Biochemist: The target is a 4Fe-4S ferredoxin-type domain-containing protein from a Deltaproteobacteria bacterium: MLRKEILIFSERCCGCLLCELICSATNRNAFSPEEAFISVRPDPRGAYFTVQRKEGCKGCGRCVEACPTGALVFEEAA

The starting antibody Fv, numbered sequentially along each chain, is: VH: EVQLVQSGAEVKKPGSSVKVSCKASGYTFSYHLIHWVRQAPGQSLEWIGYIFPLIGFTDYNQKFKNRATLTVDNPTNTAYMELSSLRSEDTAFYYCVNFYGSRDYWGQGTLVTVSS VL: DIQLTQSPSTLSASVGDRVTITCRASESITYNGENYLTWFQQKPGKAPKLLMYAGSKLASGVPSRFSGSGSGTEFTLTISSLQPDDFATYYCQQDDDGRFSFGQGTKVEVK

In silico complex, binder last:
């Protein structure tokens, strides 16, 4: 569980920020999206959001579980 | 001052459900996880799950996933734990817990007794 | 799921004794140099109380006779000189990004 790879498909992101909120709540002990190990930013050149994992992310997958659009998914075997 | 105050003891029959409440004060309720933990008399602690009140996200111990339901009522700063299909093995003290900084805040515990 | 096993399950001791309790995890709970292990103290009829976090850091108000050490899969709690207030049950707990599990407990009782 701790080592599953998380795949990012930023083009699927709706900008809801649920991933940042749950990540900070479980890993930073605070409601603070800037301190989450995942970030969502508007892409100024497209109709997309940019989703990135930050240094320190343990790959716990709470963000995948919270994501409503499939912008964050676990890597499947084969 | 952070406080978690739980509802009173309950006596239930097998097959029924119980809903334990936990009213929080002294902090911003929606910003912090509420964990639920139980302890059968004379036994170890057992994690049930947590809820993040701000977004309603829940996570459960797989043992309880089919029977436990965690909810909140943000306007009243109250968390709820419901456990269905009760068995005698569910007789335990049930606690709500907030881990805030380097401190823990526990409710006083709610004894749920399941007997025929 | 990460399983925690404590030893011993019960320990008889006298005031002034040095007491050591071990907690073993089924897999490493050290990540990026941080230990995700917590110790609780519980007395009969009361909720558990946080004793130590991050494997070795004392919680607020906990006396310095308590100390913790270890990393990876093996952790210890030590009481350097047991006091009457220390007869209690001790639990280790791991935190896997909000998903907890607990050791079975170690009861420290009067000899």
């Amino acid at each position: 569980m701790l080592r599953k790879e998380i795949l990012i498909f930023s083009e699927r992101c709706c900008g809801c920020l649920l991933c940042e909120l749950i990540c900070s709540a479980t890993n930073r002990n605070a409601f603070s999206p800037e301190e989450a190990f995942i970030s969502v930013r508007p892409d100024p050149r497209g109709a997309y959001f940019t989703v990135q994992r930050k240094e320190g992310c343990k790959g716990c997958g709470r963000c995948v579980e919270a994501c409503p659009t499939g912008a964050l998914v676990f890597e499947e075997a084969a | 001052e952070v406080q978690l105050v739980q509802s009173g003891a309950e006596v239930k029959k097998p097959g029924s459900s119980v809903k334990v409440s936990c009213k929080a004060s002294g902090y911003t309720f929606s910003y912090h996880l509420i964990h639920w933990v139980r302890q059968a008399p004379g036994q170890s602690l057992e994690w049930i799950g947590y809820i993040f009140p701000l977004i309603g996200f829940t996570d459960y111990n797989q043992k309880f996933k089919n029977r436990a339901t965690l909810t909140v009522d943000n306007p009243t700063n109250t968390a709820y734990m419901e456990l269905s299909s009760l068995r005698s093995e569910d007789t335990a003290f049930y606690y709500c817990v907030n881990f805030y900084g380097s401190r823990d805040y526990w409710g006083q515990g709610t004894l749920v007794t399941v007997s025929s | 799921d990460i399983q925690l096993t404590q030893s011993p399950s019960t320990l008889s001791a006298s005031v002034g004794d040095r007491v050591t309790i071990t907690c073993r995890a089924s897999e490493s709970i050290t990540y990026n140099g941080e230990n995700y292990l917590t110790w609780f103290q519980q007395k009969p009829g009361k909720a558990p109380k946080l004793l130590m976090y991050a494997g070795s850091k004392l919680a607020s108000g906990v006396p310095s006779r308590f100390s913790g050490s270890g990393s990876g899969t093996e952790f210890t709690l030590t009481i350097s000189s047991l006091q009457p207030d220390d007869f209690a049950t001790y639990y280790c707990q791991q935190d896997d990004d909000g998903r907890f599990s607990f050791g079975q407990g170690t009861k420290v009782e009067v000899k």

Structural biologist: Every structure and every effect on binding here is a computed prediction, not a measurement.

Biochemist: What happens with the light-chain replacements L:Y31->N and L:G98->I?

Structural biologist: The modelled interface deteriorates sharply, leaving no reliable binding pose. L:Y31, in CDR-L1, lies against the target's C57 and K58 and hydrogen-bonds to the C57 backbone, while L:G98 grazes T26. Asparagine may be too short, or isoleucine too bulky.

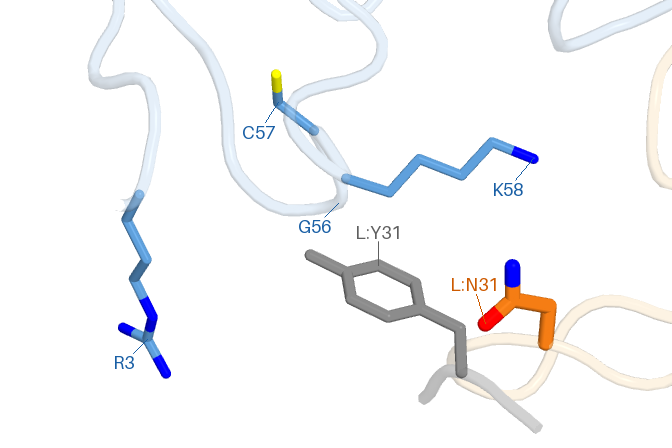
L:Y31->N near R3, G56, C57 and K58, with the old side chain gray, the new one orange and target residues blue. Each close-up shows one of several predicted models, with close polar atoms joined by dashes; the text follows the consensus of the predictions, so the two can differ.

Biochemist: And on the heavy chain, H:Y31->H with H:F57->L?

Structural biologist: This is expected to be a much weaker binder, with no dependable placement. H:Y31 rests on the target's F31, and H:F57, in CDR-H2, covers the helical residues I22, R62, E65 and A66. Leucine may not span that patch, though histidine could share the blame.

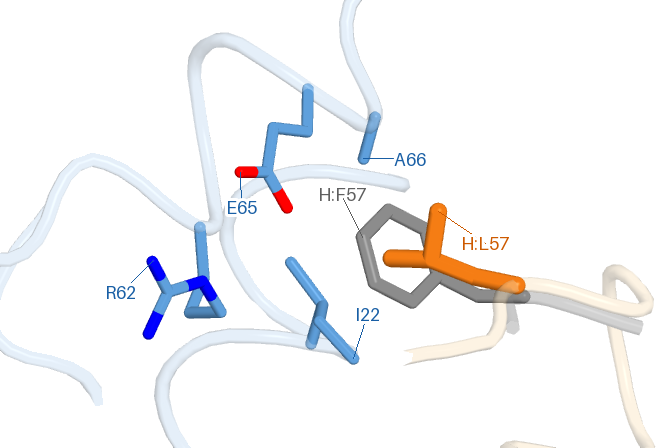
H:F57->L beside I22, R62, E65 and A66.

Biochemist: How about H:Y31->D and L:D97->S?

Structural biologist: The pair is predicted to stabilize the complex and becomes the parent. H:D31 still touches F31. In CDR-L3, serine trades a salt bridge with K58 for hydrogen bonds to N27 and K58, keeping contact with C60 and the backbone bond to R62. L:D96 gains its own backbone bond to R62, while L:Y31 loses its bond to C57 and H:F57 leaves R62. A small hydroxyl may suit this polar site, though neither replacement is isolated.

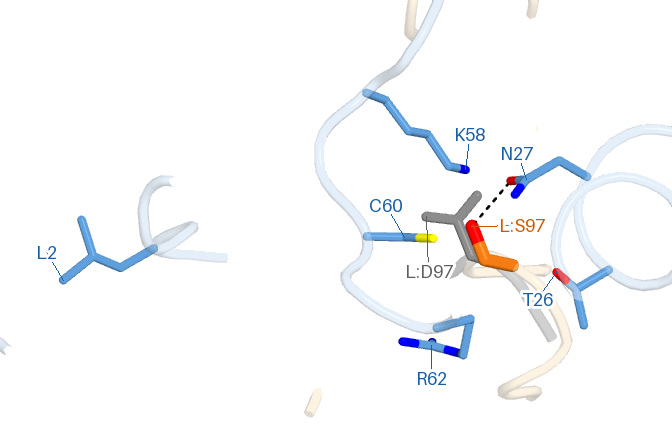
L:D97->S among T26, N27, K58, C60 and R62.

Biochemist: What if H:D31->L accompanies the reversal L:S97->D?

Structural biologist: That comes out behind in the prediction, so the parent stays. H:L31 adds a backbone hydrogen bond with F31, and the K58 salt bridge returns, but the bonds from L:S97 to N27 and from L:D96 to R62 disappear. That network may be worth more than the charge pair.

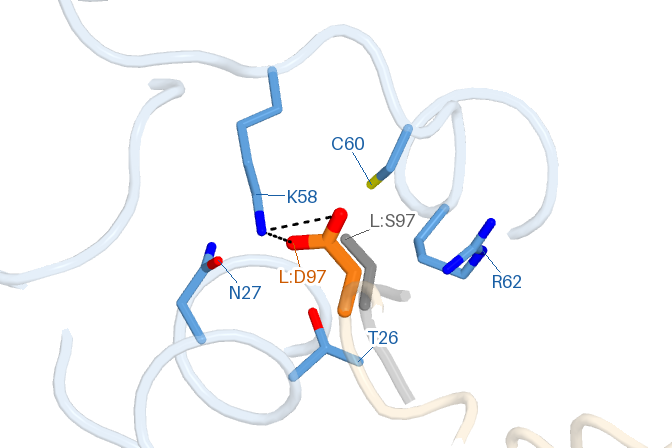
L:S97->D among T26, N27, K58, C60 and R62.

Biochemist: What about H:D31->L, L:Y36->W, L:S97->L and L:R99->N together?

Structural biologist: The variant is far less likely to bind, by the model, and finds no convincing pose. H:D31 touches F31 and L:Y36 only skims K58. Leucine cannot supply the hydroxyl bonds of L:S97, and asparagine cannot replace the salt bridge from L:R99 to E65. Those losses are plausible causes among the four.

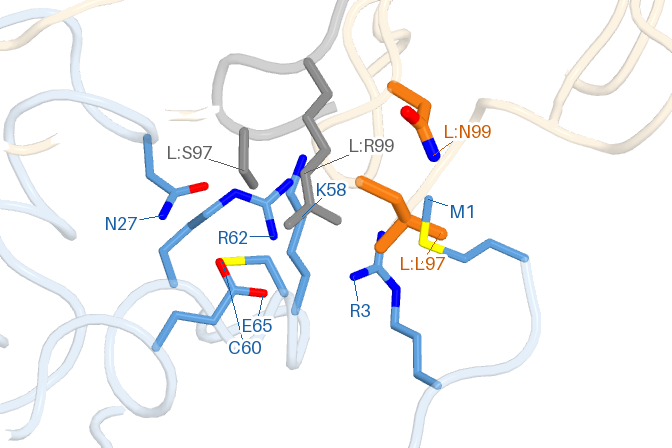
L:S97->L and L:R99->N overlaid on the parent's pose, near N27, K58, R62 and E65.

Biochemist: How do L:D96->H and L:S97->T fare?

Structural biologist: They are predicted to destabilize the complex severely, with no trustworthy pose. Both parent residues bond to R62 through their backbones. Threonine keeps a hydroxyl but might crowd the site with its methyl, and histidine removes a negative charge facing a basic patch.

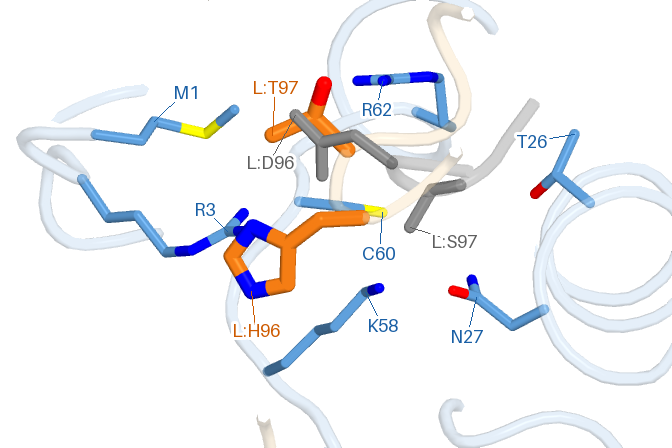
L:D96->H and L:S97->T overlaid on the parent's pose, near R3, N27, K58 and R62.

Biochemist: And H:D31->T with H:Y50->T?

Structural biologist: The modelled interface deteriorates. H:T31 still meets F31, but H:T50 no longer reaches T26 as tyrosine does. H:L54 also loses L21, and H:F57 loses A66 while regaining R62. The long ring may help seat CDR-H2 against the helices.

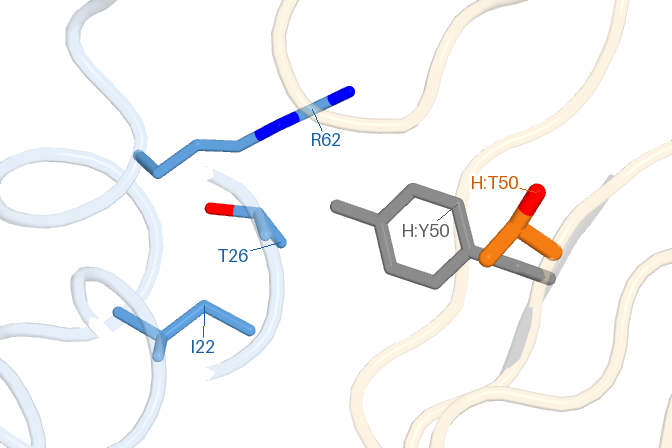
H:Y50->T near I22, T26 and R62.

Biochemist: What comes of H:I34->L, H:F52->L, H:L54->A and H:R103->P?

Structural biologist: This is expected to be a stronger binder, and all four carry forward. H:L52 keeps I22 and A25 and exchanges L21 for F31, while H:A54 retains only F31. H:Y100 gains a backbone hydrogen bond to N29. Smaller nonpolar side chains may let CDR-H2 settle better, but H:34 and H:103, which make no lasting target contact before or after, could contribute indirectly.

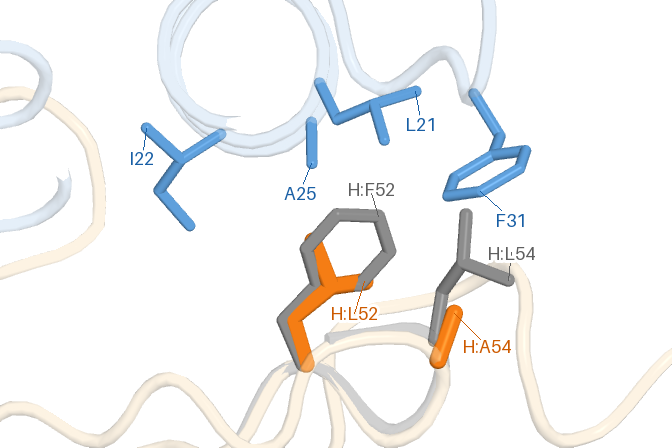
H:F52->L and H:L54->A beside L21, I22, A25 and F31.

Biochemist: Suppose we take H:L33->Y and H:F57->Y?

Structural biologist: They fall far behind in the prediction, without a credible pose. H:L33, in CDR-H1, sits on A25 and T26, where a ring may not fit. H:F57 lies on I22, E65 and A66, where an added hydroxyl could be awkward to bury.

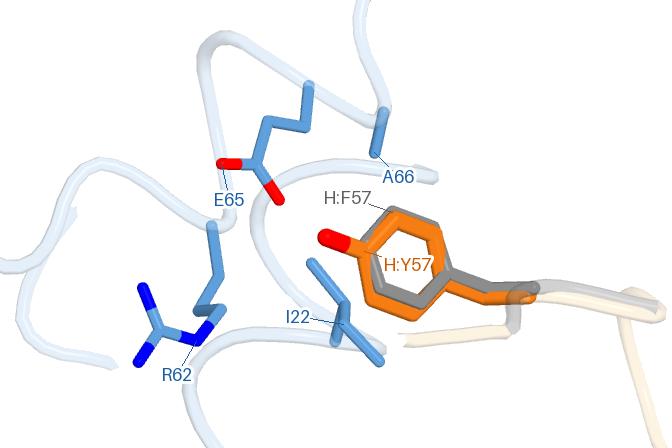
H:F57->Y overlaid on the parent's pose, near I22, R62, E65 and A66.

Biochemist: What about H:L33->R with L:Y31->D?

Structural biologist: Binding is predicted to weaken greatly, and the placement becomes uncertain. Arginine brings bulk and charge to the small A25 and T26. Aspartate might seem a partner for K58, but it removes the ring lying against that lysine. Either could be costly.

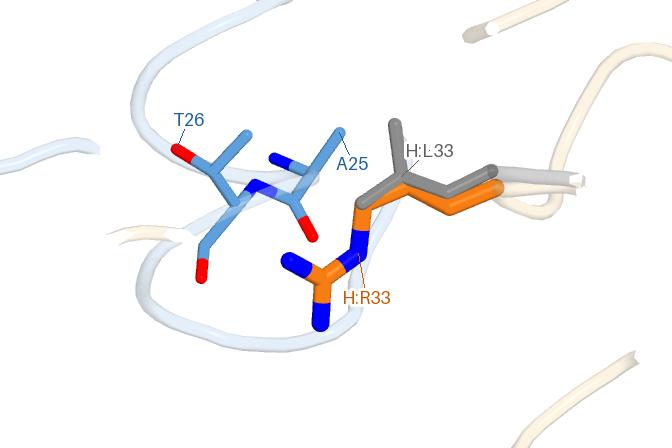
H:L33->R overlaid on the parent's pose, beside A25 and T26.

Biochemist: And H:L52->D with L:R99->D?

Structural biologist: By the model, binding becomes much less likely, and no clear pose emerges. H:D52 would put a charge against nonpolar I22, A25 and F31. L:D99 could attract R62, which arginine repels, but would turn the salt bridge with E65 into repulsion.

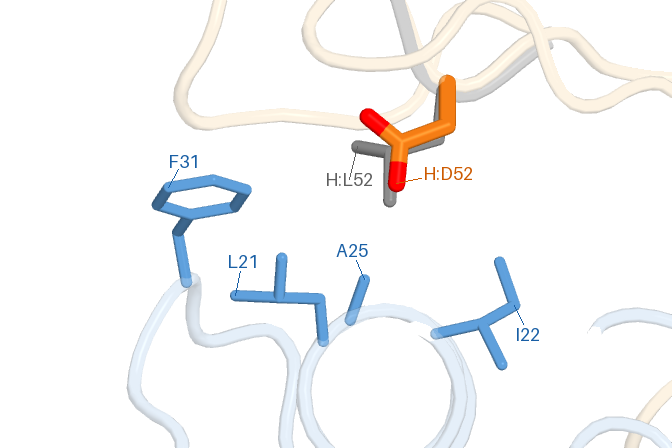
H:L52->D overlaid on the parent's pose, near L21, I22, A25 and F31.

Biochemist: How does H:F99->R with L:Y36->W do?

Structural biologist: The modelled interface improves, making this the parent. H:99, in CDR-H3, only brushes N29 with either side chain. L:W36 rests on N27, whereas tyrosine just skims K58. L:N32 gains packing against G56, and the backbone bond to N29 passes from H:Y100 to H:G101. The larger ring may fill space better, though its share is not isolated.

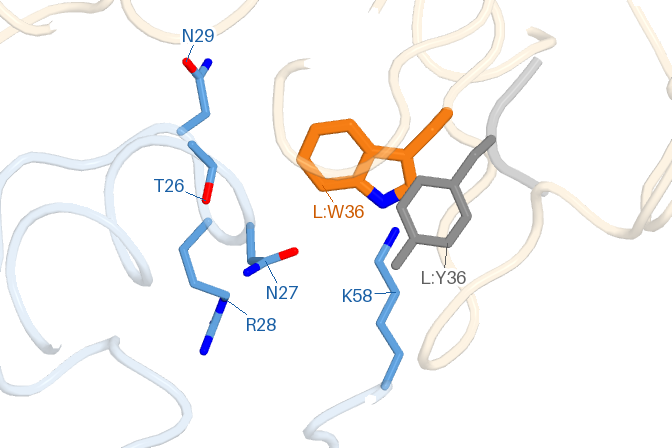
L:Y36->W near T26, N27, R28, N29 and K58.

Biochemist: What follows from H:L33->R and L:R99->S?

Structural biologist: A large destabilization is predicted, with no well-defined pose. Arginine again displaces the compact leucine on A25 and T26, and serine gives up the E65 salt bridge and packing on R62. Both positions look sensitive, although neither is changed alone.

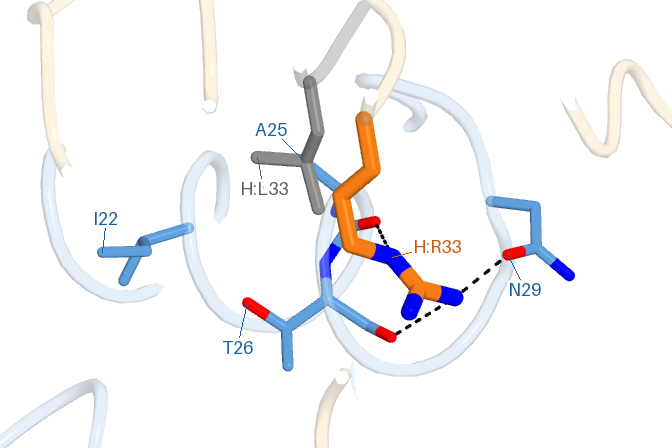
H:L33->R near I22, A25, T26 and N29.

Biochemist: And L:E27->L with L:N32->K, in CDR-L1?

Structural biologist: This is expected to be a weaker binder. L:L27 contacts M1, where glutamate hardly touches L2. L:K32 forms a salt bridge with E55 but loses asparagine's packing and hydrogen bond at the G56 backbone. An exposed charge pair may not repay that close fit.

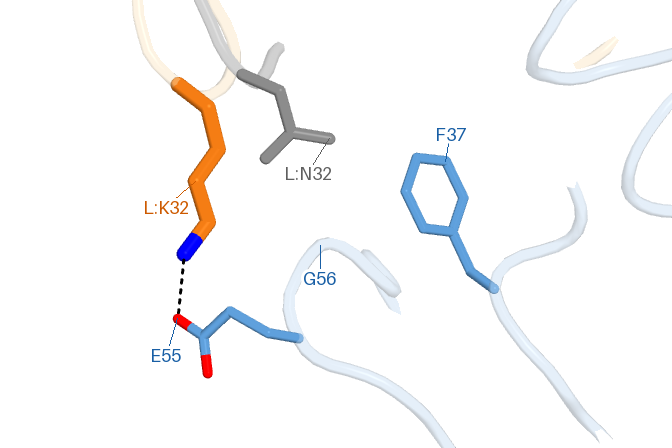
L:N32->K near F37, E55 and G56.

Biochemist: What do H:G101->F and L:D96->T do?

Structural biologist: They come out far behind in the prediction. H:F101 loses glycine's backbone bond to N29. L:D96, which now forms salt bridges with R3 and K58 and a backbone bond to R62, gives way to a threonine that holds only K58. L:S97 also loses its hydrogen bonds to N27 and K58, and H:Y50 leaves T26, suggesting that the disturbance spreads.

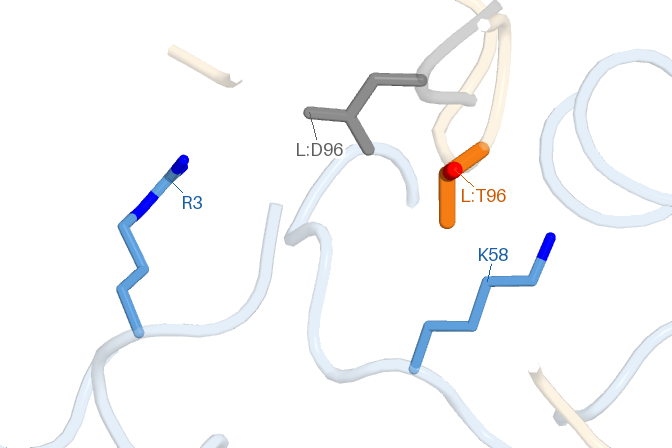
L:D96->T beside R3 and K58.

Biochemist: How about H:L52->E and L:G98->T?

Structural biologist: The modelled interface deteriorates badly, leaving no reliable pose. Glutamate, like aspartate, would bring charge to I22, A25 and F31. Threonine, like isoleucine, adds a branched side chain where glycine grazes T26. Either may be responsible.

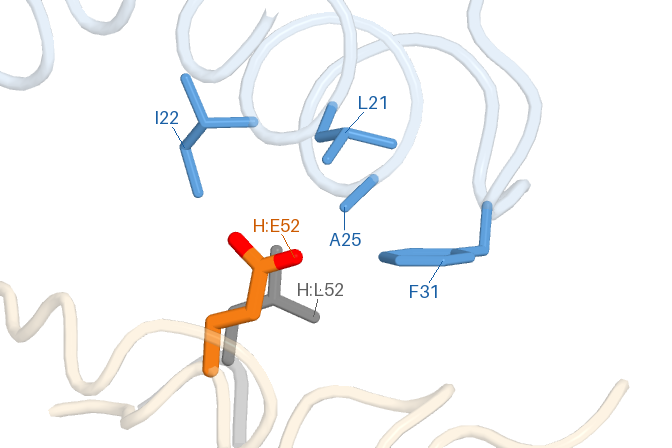
H:L52->E overlaid on the parent's pose, near L21, I22, A25 and F31.

Biochemist: Which design is best overall?

Structural biologist: The one carrying H:Y31->D, H:I34->L, H:F52->L, H:L54->A, H:F99->R, H:R103->P, L:Y36->W and L:D97->S. It is predicted to bind far better than the start, with moderate confidence in its interface: VH: EVQLVQSGAEVKKPGSSVKVSCKASGYTFSDHLLHWVRQAPGQSLEWIGYILPAIGFTDYNQKFKNRATLTVDNPTNTAYMELSSLRSEDTAFYYCVNRYGSPDYWGQGTLVTVSS VL: DIQLTQSPSTLSASVGDRVTITCRASESITYNGENWLTWFQQKPGKAPKLLMYAGSKLASGVPSRFSGSGSGTEFTLTISSLQPDDFATYYCQQDDSGRFSFGQGTKVEVK

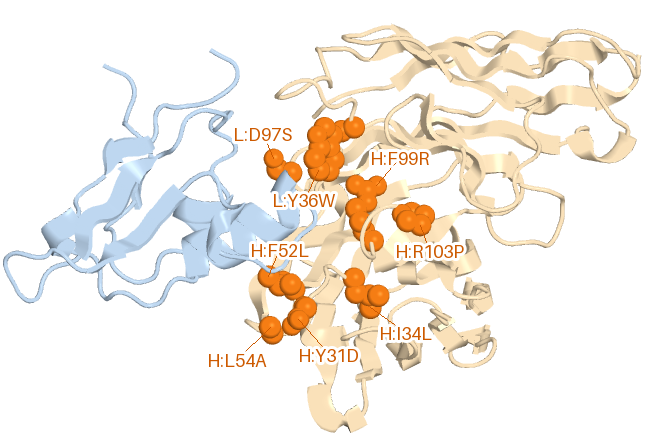
The final complex, with the target pale blue, the binder pale orange and side chains that differ from the start as orange spheres.

Biochemist: So what does this target want?

Structural biologist: The predictions favor nonpolar cover for L18, I22, A25, T26, F31 and A66: compact side chains at H:L33, H:L52, H:A54 and H:I55, and rings at H:Y50 and H:F57. The polar side suits an acid at L:D96 for R3 and K58, a small hydroxyl at L:S97, and positive charge at L:R99 for E65. Around them, L:Y31 rests on K58, L:W36 on N27, and L:N32 bonds to G56.

Since the replacements come in groups, these preferences are inferences. They argue against charge at H:52, bulk or charge at H:33, side chains at H:G101 and L:G98, and trading close hydrogen bonds for a lone salt bridge.